# Mutating a minibinder against a bacterial MPN domain-containing protein

The target was a bacterial MPN domain-containing protein.

Target sequence: MLNKDALEKIYNHSLQGYPNECCGIVTGDEMGITIVHKCRNIQDELHKKDPERYSRDARTAYHIDPKEMLNIFKDAEKKGLKVIAFYHSHPDHAAYFSQEDVDLAMFGDEPSYPDAEYIVISVFNGRVNEVTSFKWDESKKCFQKRIII

Starting minibinder: RRRRRRRRRRRRRRRRLLRRYSPELERIIRRRPPGLSDEDADILLRLADAMVRSASEEQIFRYLTDLESFLDALAAGDPTARRYLRRRAGRVR

All structures and effects on binding described here were computed by a structure prediction model, and none was measured in the laboratory.

## Trial 1: Glu58→Tyr, Arg62→Phe and Tyr84→Phe

In binder helix 3, Glu58 lay near the like-charged target Glu100. Binder Arg62 hydrogen-bonded to target Gln43, His63 and the Tyr62 backbone, and rested against Tyr54, His63 and Leu104. In helix 4, binder Tyr84 touched target Phe73.

Predicted binding was reduced, and the starting design remained the running best. The model could not place the variant confidently, so its contacts were unknown. Phenylalanine cannot supply arginine's side-chain hydrogen bonds, but any of the three mutations could have been responsible.

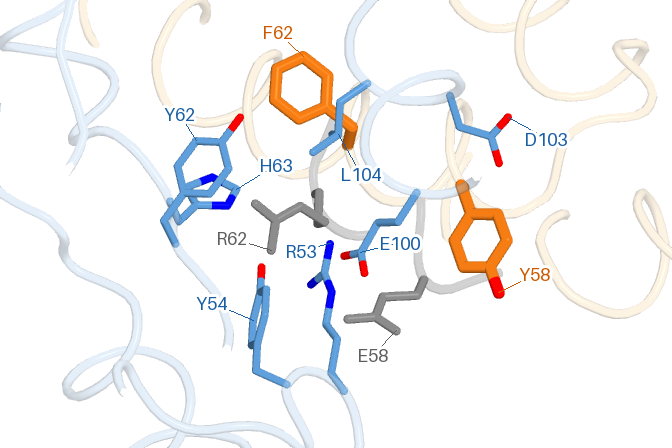
Binder Arg62→Phe and Glu58→Tyr, with old side chains in gray, new ones in orange, and target residues including Tyr54, His63 and Glu100 in blue. Each close-up shows one of several predicted models, with close polar atoms joined by dashes; the text goes by what most predictions agree on, which may be fewer bonds.

## Trial 2: Tyr63→Met and Phe70→Tyr

Both positions lay in binder helix 3. Tyr63 touched target Phe107 and hydrogen-bonded to the backbone of target Asp103, while Phe70 sat against target Pro66 and Leu70.

The calculation disfavored the pair and gave no reliable arrangement of the complex. Methionine lacks tyrosine's hydrogen-bond donor, and a new hydroxyl at position 70 may have suited its nonpolar neighbors poorly.

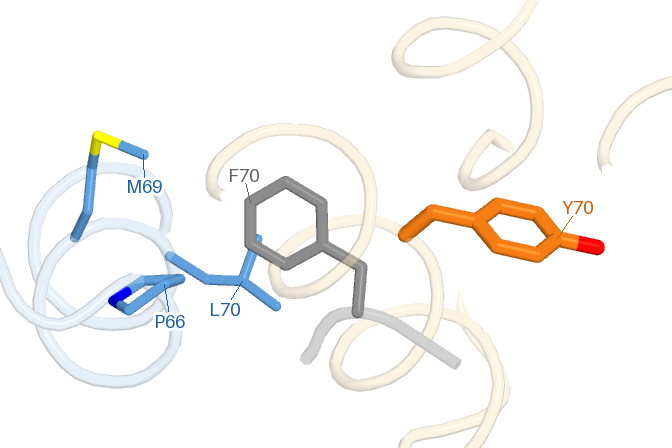
Binder Phe70→Tyr, overlaid on the earlier pose, with target Pro66, Met69 and Leu70.

## Trial 3: Arg62→Leu, Thr80→Arg and Arg88→Tyr

Binder Arg62 made its hydrogen bonds around target His63. In binder helix 4, Thr80 nestled among target Leu70, Phe73, Lys74 and Glu77, hydrogen-bonding to the last. Binder Arg88 touched target Phe107 and hydrogen-bonded to Ser112.

Together these mutations reduced predicted binding, leaving the binder's position uncertain. Crowding at position 80 or lost hydrogen bonds could have contributed.

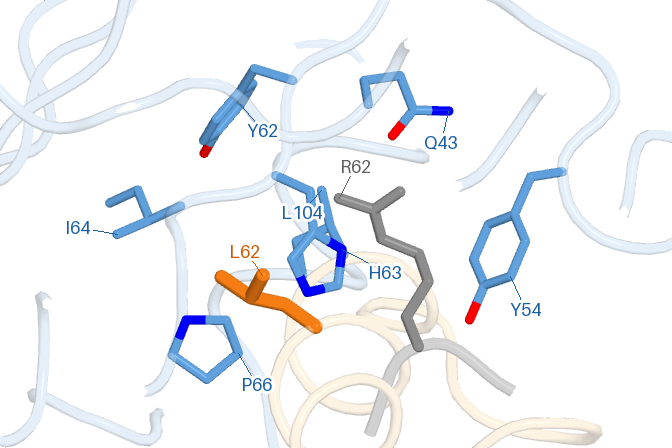
Binder Arg62→Leu, overlaid on the earlier pose, near target Gln43, Tyr54, His63 and Leu104.

## Trial 4: Glu58→Phe

This single mutation removed the negative charge that binder Glu58 held close to target Glu100.

Predicted binding was reduced, and no dependable contacts emerged. Relieving repulsion might have been expected to help, but a bulky aromatic ring perhaps fitted this polar spot poorly. The result with tyrosine in trial 1 was consistent with that reading.

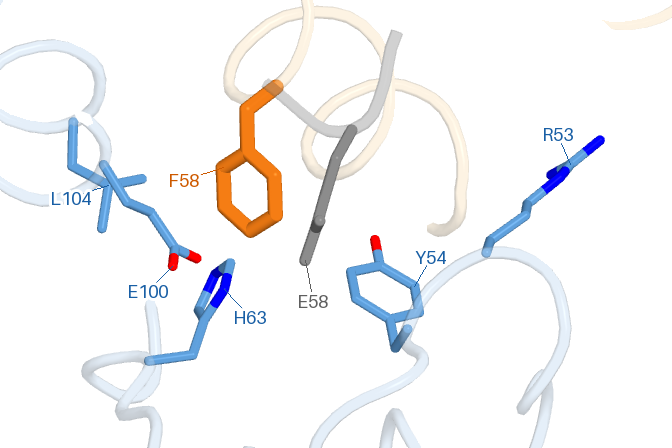
Binder Glu58→Phe, overlaid on the earlier pose, near target Arg53, Glu100 and Leu104.

## Trial 5: Asp78→Asn, Arg83→His and Val92→His

Binder Asp78, in the loop before helix 4, formed a salt bridge with target Lys74, and Arg83, within that helix, formed another with target Glu77. Near the binder's C terminus, Val92 touched target Phe107.

This combination was disfavored by the calculation, which settled on no clear binding mode. Asparagine is neutral and histidine mostly so, making the loss of charge pairing a plausible cause.

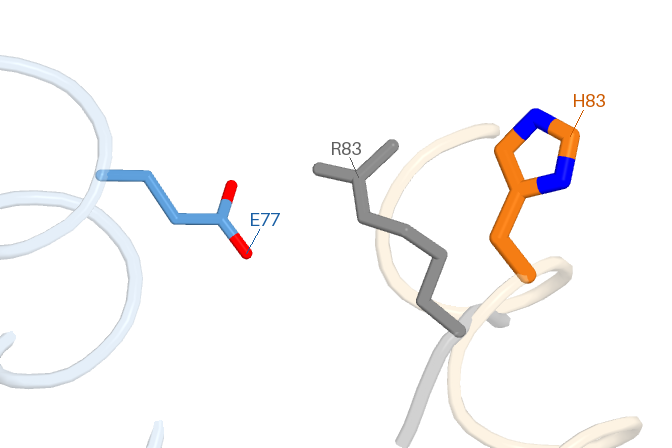
Binder Arg83→His, overlaid on the earlier pose, with target Glu77.

## Trial 6: Pro23→Trp and Asp78→Gln

Pro23, in binder helix 1, had no consistent contact with the target, whereas binder Asp78 paired with target Lys74.

The variant had reduced predicted binding, so the starting design was still the running best. The modelled complex was too uncertain to interpret. Glutamine cannot form the salt bridge, although the large tryptophan may also have mattered.

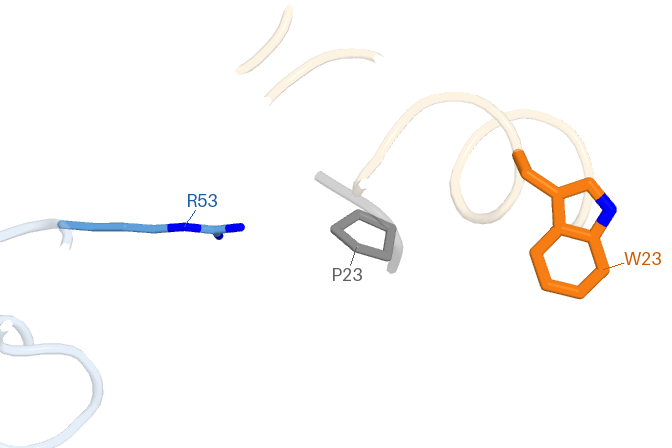
Binder Pro23→Trp, overlaid on the earlier pose, with target Arg53.

## Trial 7: Arg62→Asn

A short, neutral amide replaced binder Arg62, whose long side chain had reached target Gln43, Tyr54, Tyr62, His63 and Leu104.

Predicted binding was greatly improved, and this variant became the running best. Asn62 lay against target His63 and Leu104 without any of arginine's hydrogen bonds. Nearby, binder Glu58 gained contact with target Asp103, while binder Gln59 reached target Met106 and hydrogen-bonded to the Gly108 backbone.

A smaller residue may have let helix 3 settle more closely. Phenylalanine and leucine had been tried here only alongside other mutations, so whether polarity also mattered remained open.

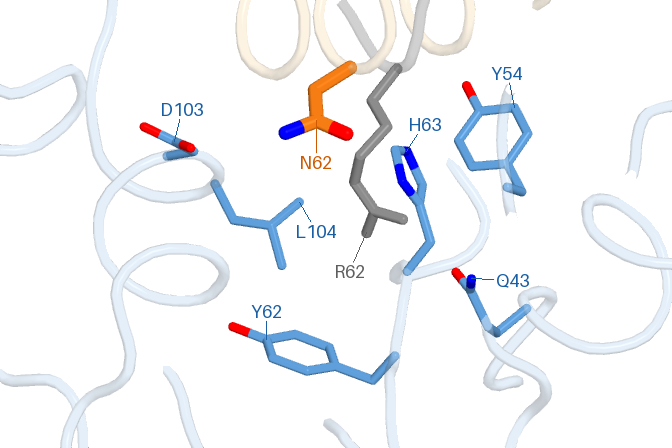
Binder Arg62→Asn near target Gln43, His63, Asp103 and Leu104.

## Trial 8: Ser54→Asp and Arg83→Phe

Ser54, in binder helix 2, only grazed target Gly108. Binder Arg83 supplied the salt bridge to target Glu77.

The calculation strongly disfavored these mutations relative to the new running best, and yielded no trustworthy pose. Phenylalanine cannot pair with a carboxylate, and the added aspartate may have been repelled by target Asp109 and Glu110.

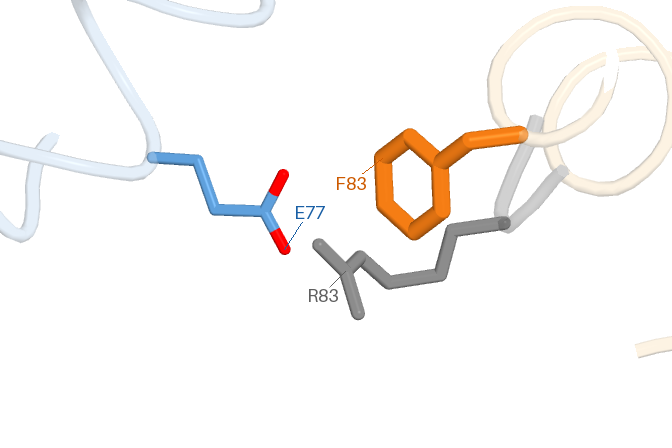
Binder Arg83→Phe with target Glu77.

## Trial 9: Arg20→Glu and Thr65→Val

Arg20, in binder helix 1, made no persistent target contact. Thr65, in binder helix 3, touched target Leu46 and His63 and hydrogen-bonded to Tyr54.

The pair improved predicted binding and joined Asn62 in the running best. Glu20 also lacked a steady partner, while Val65 packed against target Leu46, Tyr54 and His63. Binder Ala50 gained contact with target Phe107, and binder Arg91 lost its hydrogen bond to the target Ser112 backbone.

Valine has a methyl in place of threonine's hydroxyl, which plausibly suited this largely nonpolar patch. An indirect effect of the charge reversal at position 20 could not be excluded.

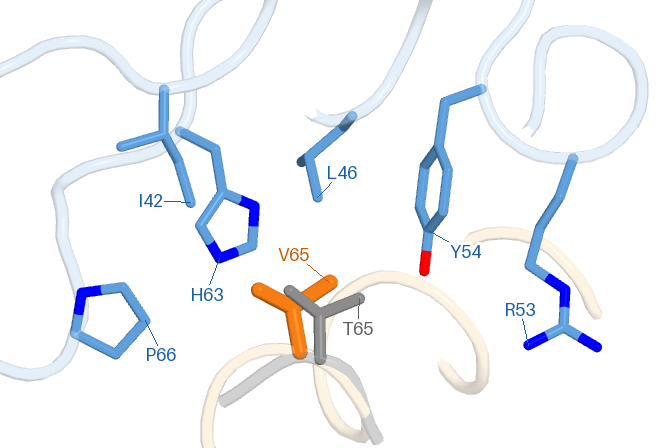
Binder Thr65→Val among target Ile42, Leu46, Tyr54 and His63.

## Trial 10: Arg88→Leu

In the running best, binder Arg88 reached from helix 4 to hydrogen-bond with target Ser112 and Tyr113.

This mutation alone sharply reduced predicted binding, and the binder could no longer be positioned reliably. Leucine is shorter and has no side-chain donors, suggesting that this target loop called for a long, polar partner.

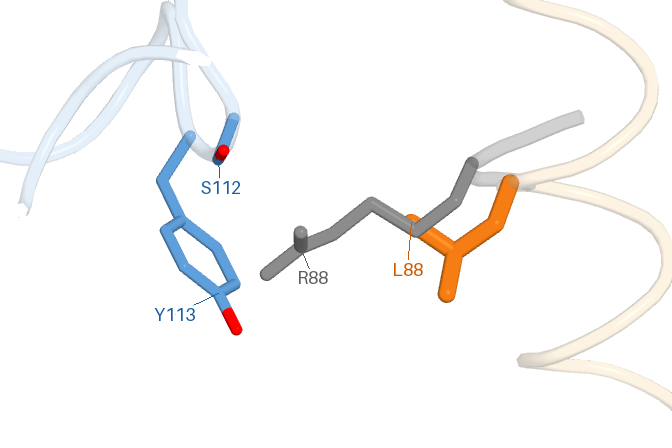
Binder Arg88→Leu, overlaid on the earlier pose, with target Ser112 and Tyr113.

## Trial 11: Ser54→Asp, Asp78→Glu and Arg83→Asn

Binder Ser54 brushed target Gly108, and binder Asp78 and Arg83 paired with target Lys74 and Glu77, respectively.

Predicted binding was greatly reduced, with no credible geometry to inspect. Glutamate preserved the charge at position 78 but lengthened the side chain. As in trial 8, the variant introduced Asp54 and removed Arg83, so those two possible causes could not be separated.

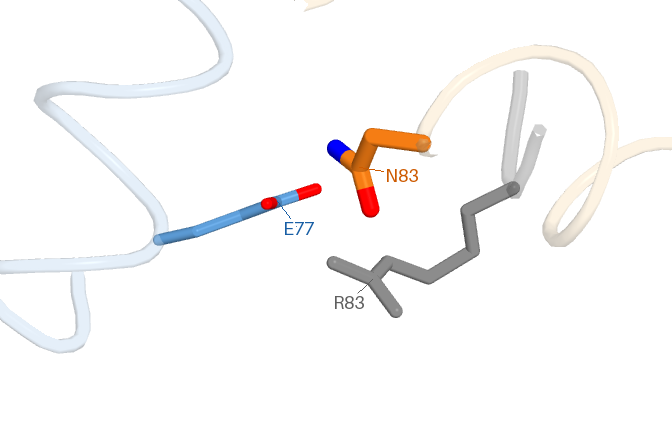
Binder Arg83→Asn, overlaid on the earlier pose, with target Glu77.

## Trial 12: Asp78→Leu

A nonpolar side chain replaced binder Asp78, the loop residue paired with target Lys74.

Leucine was strongly disfavored by the calculation, and its contacts could not be established. With no accompanying mutation, this result pointed to position 78 itself. The lost salt bridge was a likely reason, though aspartate may also have helped shape the loop.

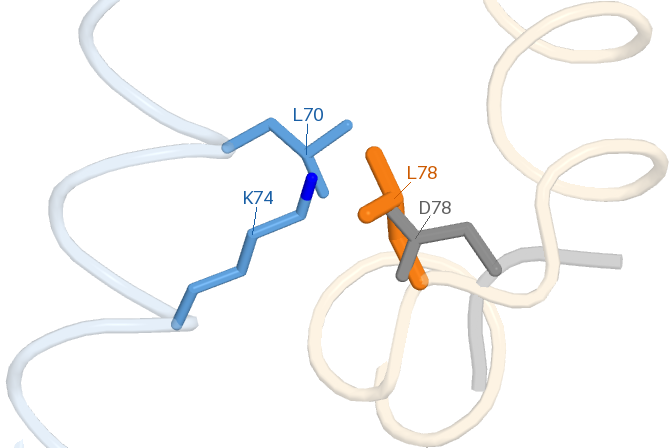
Binder Asp78→Leu, overlaid on the earlier pose, with target Leu70 and Lys74.

## Trial 13: Gln59→Met and Asp66→Val

In helix 3, binder Gln59 touched target Asp103 and Met106 and hydrogen-bonded to the Gly108 backbone. Binder Asp66 hydrogen-bonded to target His63 and lay against Pro66.

The two mutations greatly reduced predicted binding. Met59 kept only the contact with target Asp103, and Val66 had no steady partner. Binder Glu58 lost contact with target Asp103, as did binder Ala81 with target Leu70. A new backbone hydrogen bond from binder Tyr21 to target Arg53 apparently did not make up for the polar contacts lost along helix 3.

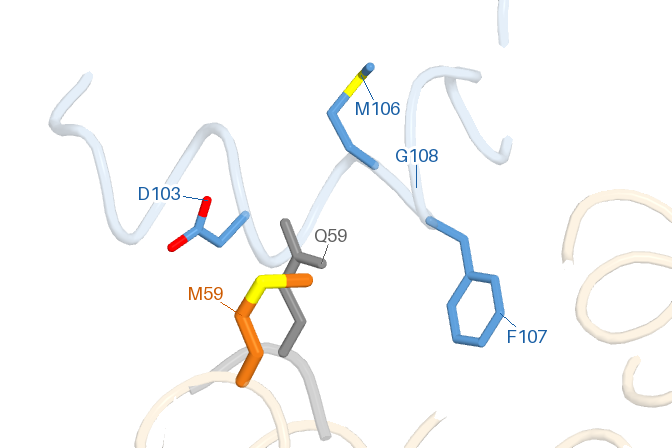
Binder Gln59→Met with target Asp103, Met106, Phe107 and Gly108.

## Trial 14: Ala50→His, Met51→Leu and Ala55→Gly

Ala50 and Met51, in binder helix 2, both touched target Phe107. In the following loop, binder Ala55 made marginal contact with target Gly108.

The calculation strongly favored this variant, which became the running best. His50 and Leu51 still lay against target Phe107, and Gly55 skimmed target Gly108. Binder Glu24 gained a salt bridge to target Arg53, and binder Ser56 and Tyr84 gained hydrogen bonds to target Asp103 and Tyr113, respectively. Meanwhile, binder Phe70 lost contact with target Pro66, and binder Thr80 and Ala81 with target Leu70.

Repacking around the target's aromatic ring, or a more flexible glycine loop, may have shifted the binder toward its new polar partners. No single mutation could be credited.

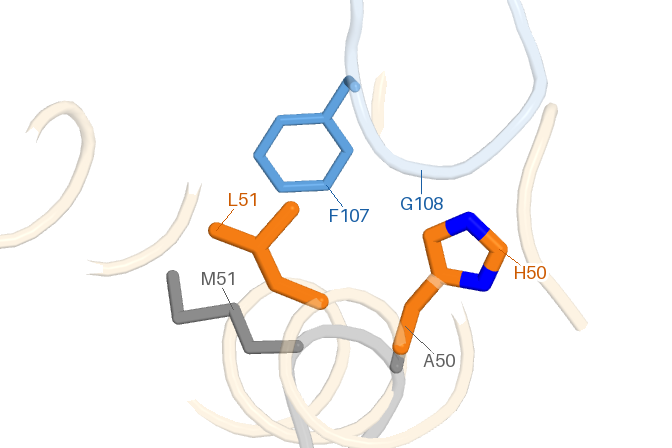
Binder Ala50→His and Met51→Leu with target Phe107 and Gly108.

## Trial 15: Asp66→Arg and Tyr84→Val

Binder Asp66 hydrogen-bonded to target His63 and touched Pro66. Binder Tyr84 rested against target Phe73 and Tyr113, also hydrogen-bonding to the latter.

Predicted binding was much reduced, and the model found no convincing placement. A long, positive side chain may have clashed near target His63, while valine offered neither tyrosine's ring nor its hydroxyl.

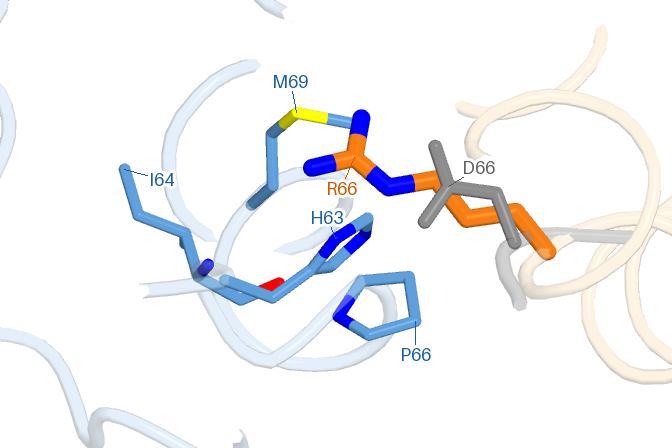
Binder Asp66→Arg, overlaid on the earlier pose, near target His63, Pro66 and Met69.

## What this target wants from a binder

The best design overall came from trial 14 and carried Arg20→Glu, Ala50→His, Met51→Leu, Ala55→Gly, Arg62→Asn and Thr65→Val. Its predicted binding was greatly improved over the start, and its interface was modelled with confidence.

Final sequence: RRRRRRRRRRRRRRRRLLREYSPELERIIRRRPPGLSDEDADILLRLADHLVRSGSEEQIFNYLVDLESFLDALAAGDPTARRYLRRRAGRVR

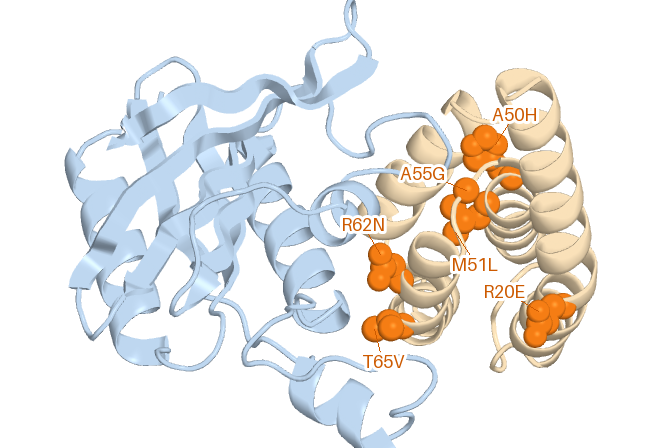
The whole final complex, with the target in pale blue, the binder in pale orange and side chains that differ from the start as orange spheres.

Along binder helix 3, the predictions favored a compact Asn62 against target His63 and Leu104, and a nonpolar Val65 beside target Leu46 and Tyr54. The favored design kept polar Gln59 and Asp66 for hydrogen bonds, with aromatic Phe61 against target Tyr54 and Phe70 against target Met69 and Leu70. Target Phe107 was surrounded by the aliphatic and aromatic side chains of binder Leu47, His50, Leu51 and Tyr63.

In and around binder helix 4, the predictions favored keeping acidic Asp78 opposite target Lys74, basic Arg83 opposite target Glu77, aromatic Tyr84 against target Phe73 and Tyr113, and long, polar Arg88 at target Ser112. Among these preferences, only Asn62, Asp78 and Arg88 were supported by single mutations. The rest were inferred from combined mutations or modelled contacts.

The predictions argued against an aromatic ring at binder position 58 and leucine at 78 or 88. Less directly, they also disfavored adding aspartate at binder position 54 or giving up the polar contacts at 59, 66 and 83.